Target, the transcriptional repressor SdpR: MGDQLSQTFAALADPTRRAMLARLAEGRANVSELAEPFLDRMSLPAVTKHVQVLERAGLVVKTREAQRRPCELNPEAFERIDAWMAIYRAQMEESLDRLDAYLKSKQGSKNKRGPKSVEAPSSMPKPAKKKKKTQPKREQDGRKK
Starting binder, a 77-residue minibinder: SRKLTLMRRILMFFWFAFLQEHGDNASAQDIRDFLDLIDDIERRAKKVDATSPQAKEIFRMGKEQRSKLEKRLAALQ

This is the structural model for those sequences.
Amino acid sequence: MGDQLSQTFAALADPTRRAMLARLAEGRANVSELAEPFLDRMSLPAVTKHVQVLERAGLVVKTREAQRRPCELNPEAFERIDAWMAIYRAQMEESLDRLDAYLKSKQGSKNKRGPKSVEAPSSMPKPAKKKKKTQPKREQDGRKK
Amino acid sequence: SRKLTLMRRILMFFWFAFLQEHGDNASAQDIRDFLDLIDDIERRAKKVDATSPQAKEIFRMGKEQRSKLEKRLAALQ
């Protein structure tokens, strides 16, 4: 699970692969068709290598039904990504709020200086409730009963 | 349209991946590459149906993303 997601993000780090996915959103395409916008900058084998990276990340499926083996976006990948984004939606909004507050703080009153105290980072592990539960349980009404 | 629905999902997915990969550490080149991506997706959406609600959502998302990226780019300069 985590390995698949990491491969997905690594595959998206390249702007050429992102442009290829944007093209496939318009419809399926074989490798020759995907290569056409890039022909003055890269070879057909290089395009094929990018497609292979996208396939390995699960973002693209090559079909076996047609002779030309057109590529298309993998619908199961988008369902998984949608589900993942729904879980992390609140965390993403919180990260954007922290970034906005950070930028306002730098613009607000202070000179810019290394903001080492700002902890905008990882809120992946969100145990949210643990810090207010410090002592709950002493409901020892045992003397009464 | 199904094409526009896919384009909207991809734009949101690219944005999420960009934030996860770079956070506050995106280079000016990373930002410029993403701005080009927004332009490309908006152009494709316009060709499909510029007036549909789905295309308007893509344009609104792109505008918000571009605004944030341009602020970051200005801060790097």
């Amino acid at each position: 699970m985590g390995d698949q997601l990491s491969q997905t993000f690594a595959a998206l780090a390249d702007p050429t692969r992102r442009a290829m996915l944007a093209r496939l959103a318009e419809g399926r395409a074989n490798v020759s068709e995907l290569a056409e916008p890039f022909l003055d900058r890269m070879s057909l084998p290089a395009v094929t290598k990018h497609v292979q990276v996208l396939e390995r990340a699960g973002l693209v499926v090559k079909t076996r039904e047609a002779q030309r083996r057109p590529c298309e976006l993998n619908p199961e990948a988008f369902e998984r990504i949608d589900a993942w984004m729904a879980i992390y939606r609140a965390q993403m909004e919180e990260s954007l709020d922290r970034l906005d507050a950070y930028l306002k703080s730098k613009q607000g009153s202070k000179n810019k200086r290394g903001p080492k105290s700002v902890e905008a980072p990882s809120s992946m592990p969100k145990p949210a409730k643990k810090k207010k539960k410090t002592q709950p349980k002493r409901e020892q009404d045992g003397r009464k009963k | 349209s199904r094409k526009l629905t896919l384009m909207r999902r991809i734009l949101m997915f690219f944005w999420f991946a960009f934030l996860q990969e770079h956070g506050d550490n995106a280079s000016a080149q990373d930002i410029r590459d993403f701005l080009d991506l927004i332009d490309d997706i908006e152009r494709r959406a316009k060709k499909v149906d510029a007036t549909s609600p789905q295309a308007k959502e893509i344009f609104r998302m792109g505008k918000e993303q571009r605004s944030k990226l341009e602020k970051r780019l200005a801060a790097l300069q």

SdpR is a bacterial protein that represses transcription. Every structure and binding outcome here was computed from predicted interfaces; none has been measured.

The site was a largely nonpolar groove with charged edges. Helix 1 of the binder supplied most of the contact. Its Phe13 and Phe14 met target Leu12, with Leu59 and Ile81 near Phe13, and Arg18 and Leu21 near Phe14. Ile10 lay on target Ala25 and Phe78, and Phe16 on Trp84, Met85, Tyr88 and Met92. At the edges, binder Arg9 formed a salt bridge with target Asp82, and Lys3 hydrogen-bonded to the backbone of Glu26. Helix 2 added Asp33 against target Pro15, Leu37 against Arg18, and Arg44, which paired with Glu26 while sitting close to the like-charged Arg23.

## Mutant 1: R9E/R44K

Arg9, on helix 1, held the salt bridge to target Asp82. Arg44, on helix 2, lay against target Ala22, Arg23 and Glu26 and paired with Glu26. As a result of R9E/R44K, predicted affinity decreased sharply, and the starting design remained the template. Glu9 now faced Asp82 with the same negative charge, a likely source of repulsion. Lys44 kept its neighbors but not the salt bridge, so the two changes cannot be separated.

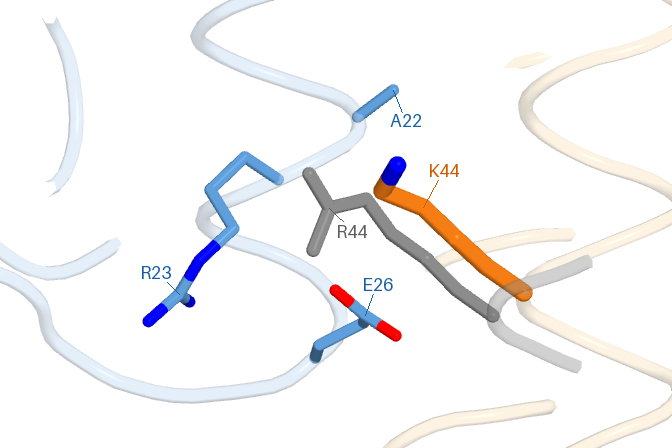
Close-up of R44K near target Ala22, Arg23 and Glu26, with the old side chain gray, the new one orange and the target's residues blue. These views use one predicted model apiece and draw its polar contacts as dashes; the text goes by what most predictions agree on, which may be fewer bonds.

## Mutant 2: R9Q

This single change replaced the same Arg9, partner of target Asp82, with an uncharged side chain. Probably, R9Q left the binder binding the target less tightly, so the template stood. Gln9 rested on target Phe78 and Asp82, while the neighboring binder Arg8 took up a salt bridge with Asp82. With that charge pairing replaced, the contacts do not clearly explain the predicted loss.

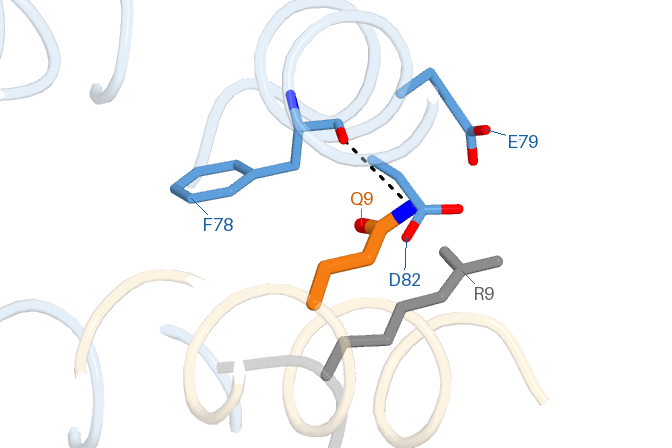
Close-up of R9Q with target Phe78, Glu79 and Asp82.

## Mutant 3: Q20A/L37P

Gln20, near the end of helix 1, touched target Phe9; Leu37, on helix 2, covered target Arg18. The modelled outcome of Q20A/L37P for engagement of the target was a loss, and the template was kept. Ala20 made only marginal contact with Phe9 and Met92. Pro37 still met Arg18, but the binder moved and Asp33 lost target Pro15. Proline fits poorly inside a helix, which may have contributed, though the pair hides each change's share.

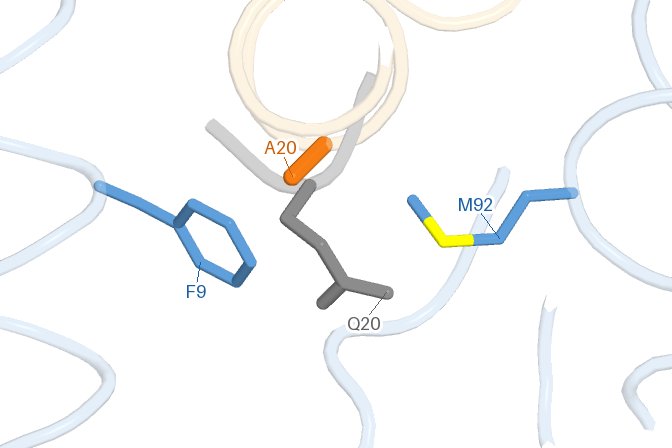
Close-up of Q20A beside target Phe9 and Met92.

## Mutant 4: M12Y/F14W/L37F

Met12 touched target Met85, Phe14 lay among target Leu12, Arg18 and Leu21, and Leu37 covered Arg18. With M12Y/F14W/L37F, the binder was predicted to bind the target less avidly; the template did not change. Tyr12 and Phe37 kept their old partners, whereas Trp14 exchanged Leu21 for Ala13. The binder also shifted. Three larger aromatic rings may have been hard to seat together, but no one of them can be blamed.

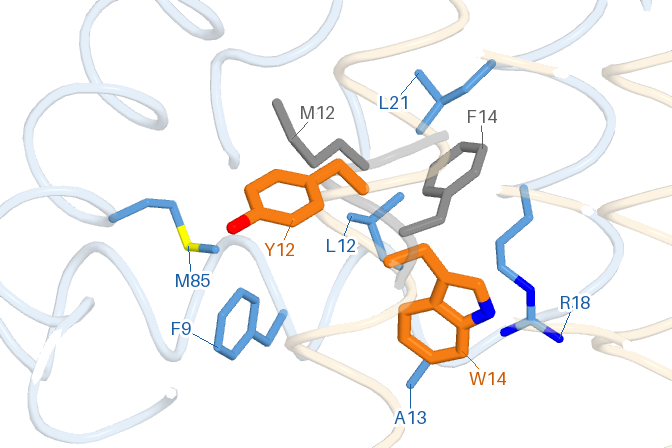
Close-up of F14W and M12Y with target residues including Leu12, Arg18, Leu21 and Met85.

## Mutant 5: F13M

Phe13, in the middle of helix 1, was in contact with target Leu12, Leu59 and Ile81. When F13M was put into the binder, predicted affinity for the target rose, and this mutant became the template. Met13 kept Leu12 and Ile81 and exchanged Leu59 for Phe78. Methionine is nonpolar like phenylalanine but more flexible, which may have suited this greasy surface.

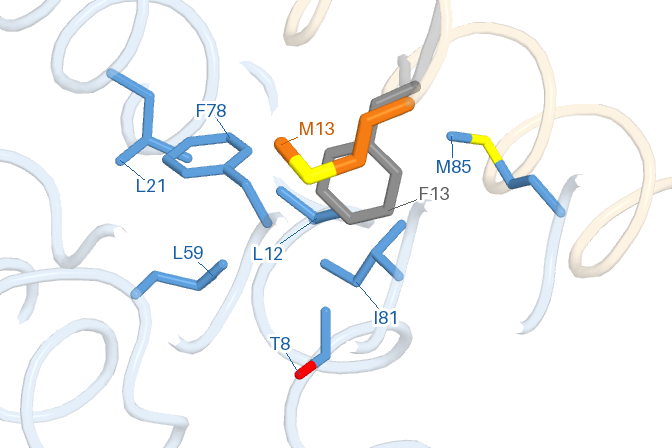
Close-up of F13M among target residues including Leu12, Leu59, Phe78 and Ile81.

## Mutant 6: F14E

Phe14 still sat against target Leu12, Arg18 and Leu21. With F14E made, the binder was expected to bind the target much worse, and the template was retained. The model gave no reliable placement, so no new contacts can be read. A likely reason is the cost of placing a negative charge beside the two leucines, even with Arg18 nearby.

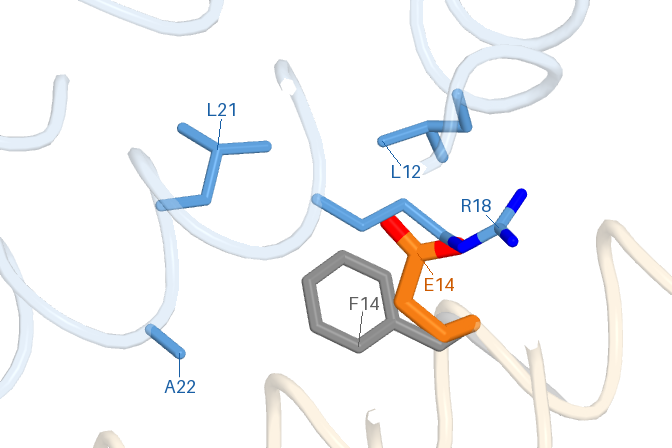
Close-up of F14E, laid onto the earlier design's pose, near target Leu12, Arg18, Leu21 and Ala22.

## Mutant 7: M13Q/F14I/K71F

Met13 touched target Leu12, Phe78 and Ile81; Phe14 touched Leu12, Arg18 and Leu21; Lys71, on helix 3, lay near the like-charged target Lys104. As a result of M13Q/F14I/K71F, computed affinity decreased, leaving the template in place. Gln13 gained hydrogen bonds to the Phe78 backbone and to Asp82 but lost Leu12. Ile14 kept only Arg18, and Phe71 found no lasting partner. A polar group in a nonpolar patch may have cost more than its hydrogen bonds returned, though the changes came together.

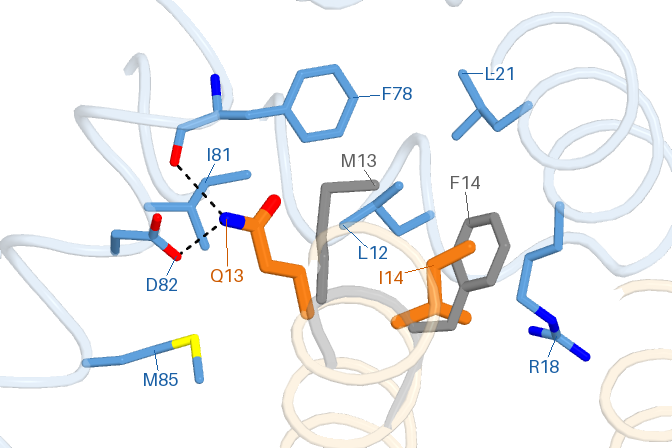
Close-up of M13Q and F14I, with the old binder laid onto the new pose, near target residues including Leu12, Arg18, Phe78 and Asp82.

## Mutant 8: I10L/L19V

Ile10, on helix 1, contacted target Ala22 and Phe78, and Leu19, farther along, contacted Met92 and Leu96. The predicted outcome of I10L/L19V for engagement of the target was an improvement, and the double mutant became the template. Leu10 met target Leu21 and Phe78, and binder Leu6 also reached Phe78 after a shift in pose. Val19 lost its partners. Leucine's different branching may have suited position 10, but the pair was never split.

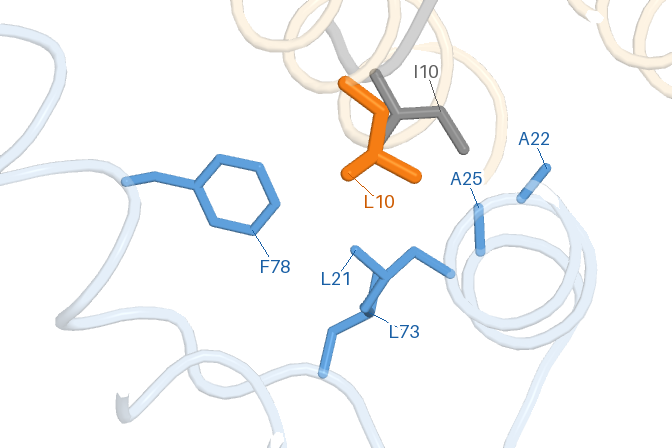
Close-up of I10L with target residues including Leu21, Ala22, Leu73 and Phe78.

## Mutant 9: R9Q/L37F

In this template Arg9 lay on target Phe78 and paired with both Glu79 and Asp82, while Leu37 covered Arg18. Probably, R9Q/L37F left the binder binding the target far less tightly, so the template was unchanged. Gln9 kept only Phe78. Phe37 touched Arg18 and Ala22, and the binder moved, bringing its Phe34 onto Arg18. Lost charge pairing and the bulkier ring are both plausible causes, not separable here.

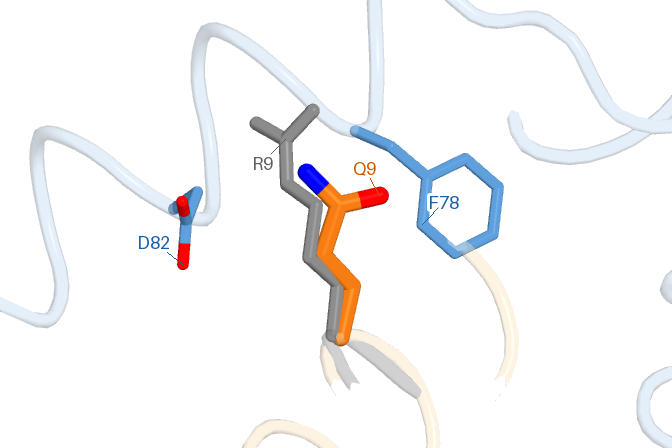
Close-up of R9Q, with the old binder laid onto the new pose, beside target Phe78 and Asp82.

## Mutant 10: M13K/W15D/G23H

Met13 sat on target Leu12, Phe78 and Ile81. Trp15, on helix 1, and Gly23, in the following loop, had no stable target contact. With M13K/W15D/G23H, the binder was predicted to bind the target far less avidly, and the template was kept. No dependable pose emerged. Lysine's charge at the nonpolar position 13 is a likely contributor, though all three changes were present.

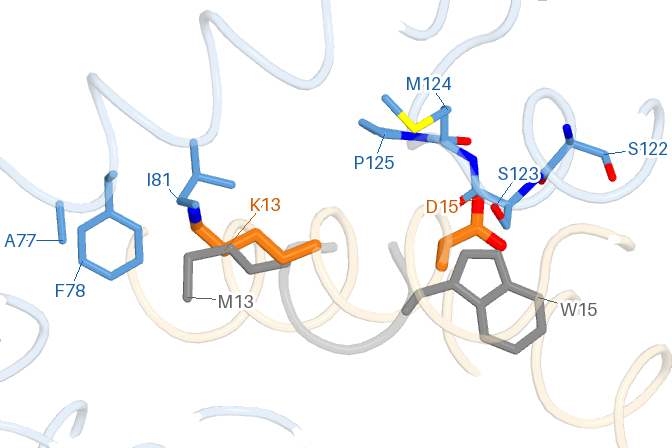
Close-up of M13K and W15D, laid onto the earlier design's pose, near target residues including Phe78, Ile81 and Met124.

## Mutant 11: L10F/D24S/R60G

Leu10 touched target Leu21 and Phe78; Asp24, in the loop, and Arg60, on helix 3, touched nothing steadily. When L10F/D24S/R60G was put into the binder, predicted affinity for the target fell steeply, and the template remained. Phe10 reached Leu21, Ala22, Ala25, Leu73 and Phe78, yet binder Leu6 and Arg9 both lost Phe78 as the pose moved. The larger ring may have crowded its neighbors, though the other changes could have played a part.

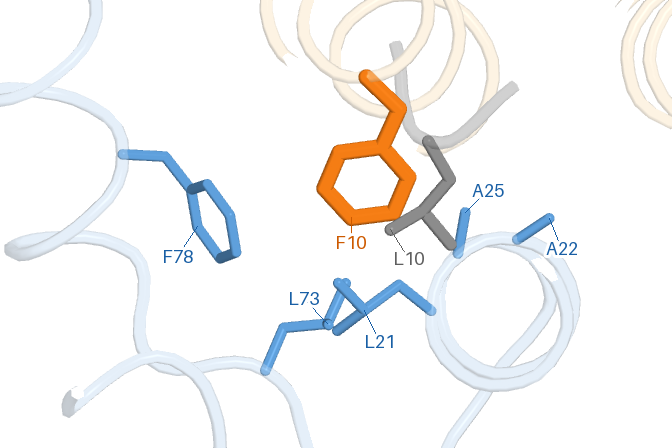
Close-up of L10F with target Leu21, Ala22, Ala25, Leu73 and Phe78.

## Mutant 12: L6V/M7N/F16W

All three positions were on helix 1. Leu6 met target Ala25, Leu73 and Phe78; Met7 met Ala25 and Glu26; Phe16 met Phe9, Trp84, Met85 and Tyr88. With L6V/M7N/F16W made, the binder was expected to bind the target worse, so the template stayed. Trp16 added Leu5, Ile81 and Met92, but Val6 lost Leu73 and Asn7 kept only a faint touch on Ala25. Shorter or more polar side chains at 6 and 7 may have outweighed the tryptophan's gains.

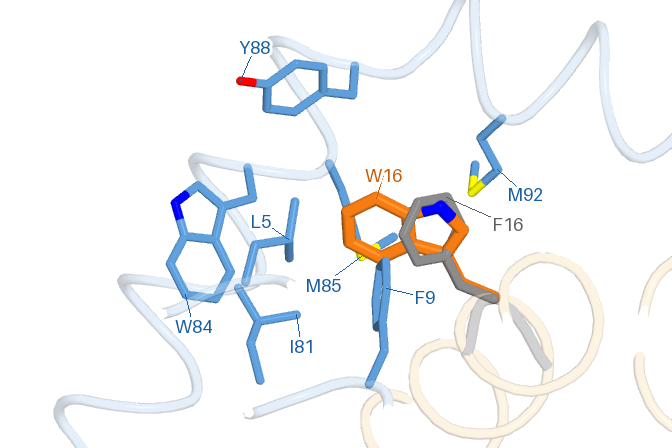
Close-up of F16W, with the old binder laid onto the new pose, near target residues including Phe9, Trp84, Met85 and Tyr88.

## Mutant 13: M13I/L37A/R60M

Met13 lay on target Leu12, Phe78 and Ile81, Leu37 on Arg18, and Arg60 on nothing stable. The computed outcome of M13I/L37A/R60M for engagement of the target was no change, and the template was not replaced. Ile13 exchanged Leu12 for Met85, Ala37 only grazed Arg18, and Met60 remained without a partner. Isoleucine kept position 13 nonpolar, which may be why little was lost there.

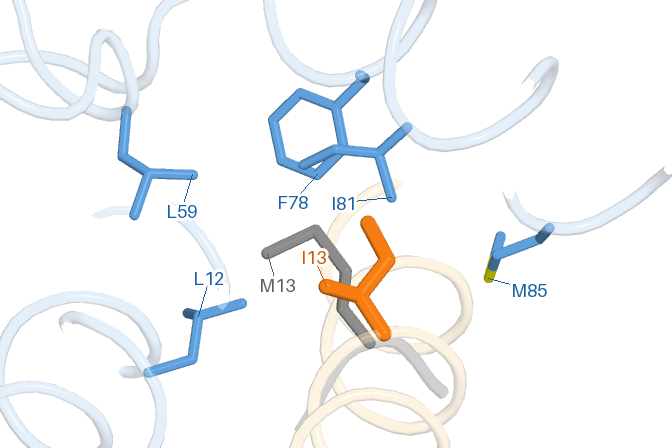
Close-up of M13I with target residues including Leu12, Phe78, Ile81 and Met85.

## Mutant 14: L37F

Here the Leu37 that covered target Arg18 was changed alone. As a result of L37F, predicted affinity decreased greatly, and the template held its place. Phe37 still touched Arg18, but the binder shifted, bringing its Phe34 onto Arg18 and Ile41 onto Ala22. The bulkier ring may have forced that shift; added contacts did not bring a better prediction.

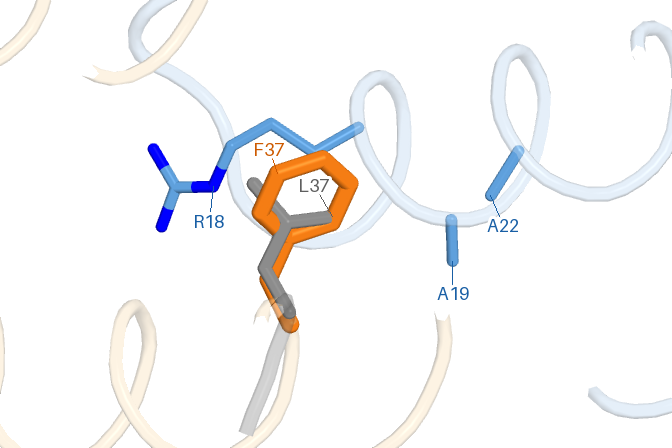
Close-up of L37F with target Arg18, Ala19 and Ala22.

## Mutant 15: R2M/R9Q/F14A

Arg2, near the start of helix 1, had no steady partner. Arg9 lay on target Phe78 and paired with Glu79 and Asp82, and Phe14 sat against Leu12, Arg18 and Leu21. Probably, R2M/R9Q/F14A left the binder binding the target more tightly, and this mutant became the template. Gln9 hydrogen-bonded to Glu79 and Asp82, and binder Arg8 formed a salt bridge with Asp82. Ala14 made only slight contact, while Leu10 gained Ala22 and Met13 gained Met85. The smaller alanine may have let helix 1 settle closer, but the credit cannot be divided.

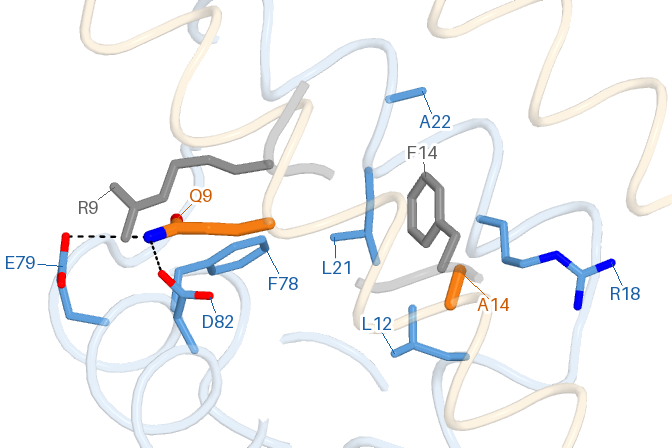
Close-up of R9Q and F14A with target residues including Leu12, Arg18, Phe78, Glu79 and Asp82.

## Mutant 16: A14V

Ala14 had only grazed target Leu12 and Arg18. With A14V, the binder was predicted to bind the target just as before, so the template was retained. Val14 touched Arg18 more firmly, with a small shift in pose. Both side chains are small and nonpolar, which may explain the similar result.

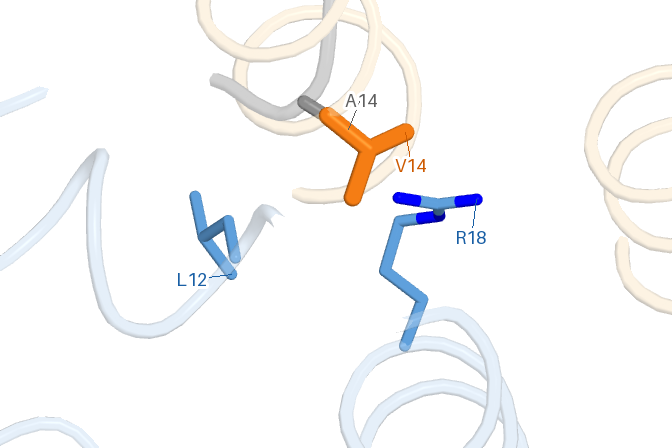
Close-up of A14V beside target Leu12 and Arg18.

## The final design and what the site favors

The best design overall was the mutant carrying R2M/R9Q/F14A on top of F13M and I10L/L19V, predicted to bind far better than the starting binder.

Final binder: SMKLTLMRQLLMMAWFAFVQEHGDNASAQDIRDFLDLIDDIERRAKKVDATSPQAKEIFRMGKEQRSKLEKRLAALQ

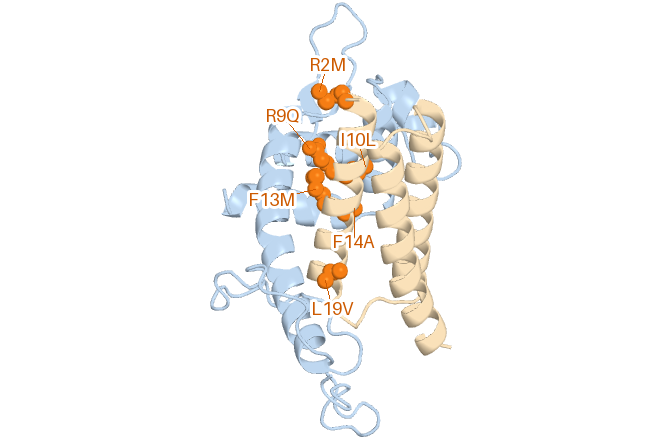
The whole final complex, with the target pale blue, the binder pale orange and the side chains that differ from the start shown as orange spheres.

The predictions favor a binder whose first helix fills the groove with nonpolar side chains. Positions 6, 10, 13, 16 and 17 carry this contact, chiefly against target Phe9, Leu12, Leu21, Phe78, Ile81 and Met85. Position 13 suited methionine best, with isoleucine apparently tolerated; mutants with glutamine or lysine there fared worse, though always alongside other changes. Leucine is favored at 10 over phenylalanine, again with that doubt. Position 14 favors something small and nonpolar: alanine and valine were equivalent, and glutamate alone was very costly.

Near target Glu79 and Asp82, the binder needs positive charge or hydrogen-bonding groups, not acids. Arginine at 8 and glutamine at 9 serve in the final design, but R9Q alone was predicted to hurt the starting binder, so its value depends on context. Lys3, Arg44 and Lys47 similarly suit target Glu26.

On helix 2, leucine at 37 is favored over phenylalanine, which was harmful even alone. The broader caution is that more contacts did not reliably mean a better prediction: avoid buried charge, and avoid bulk that shifts the whole binder.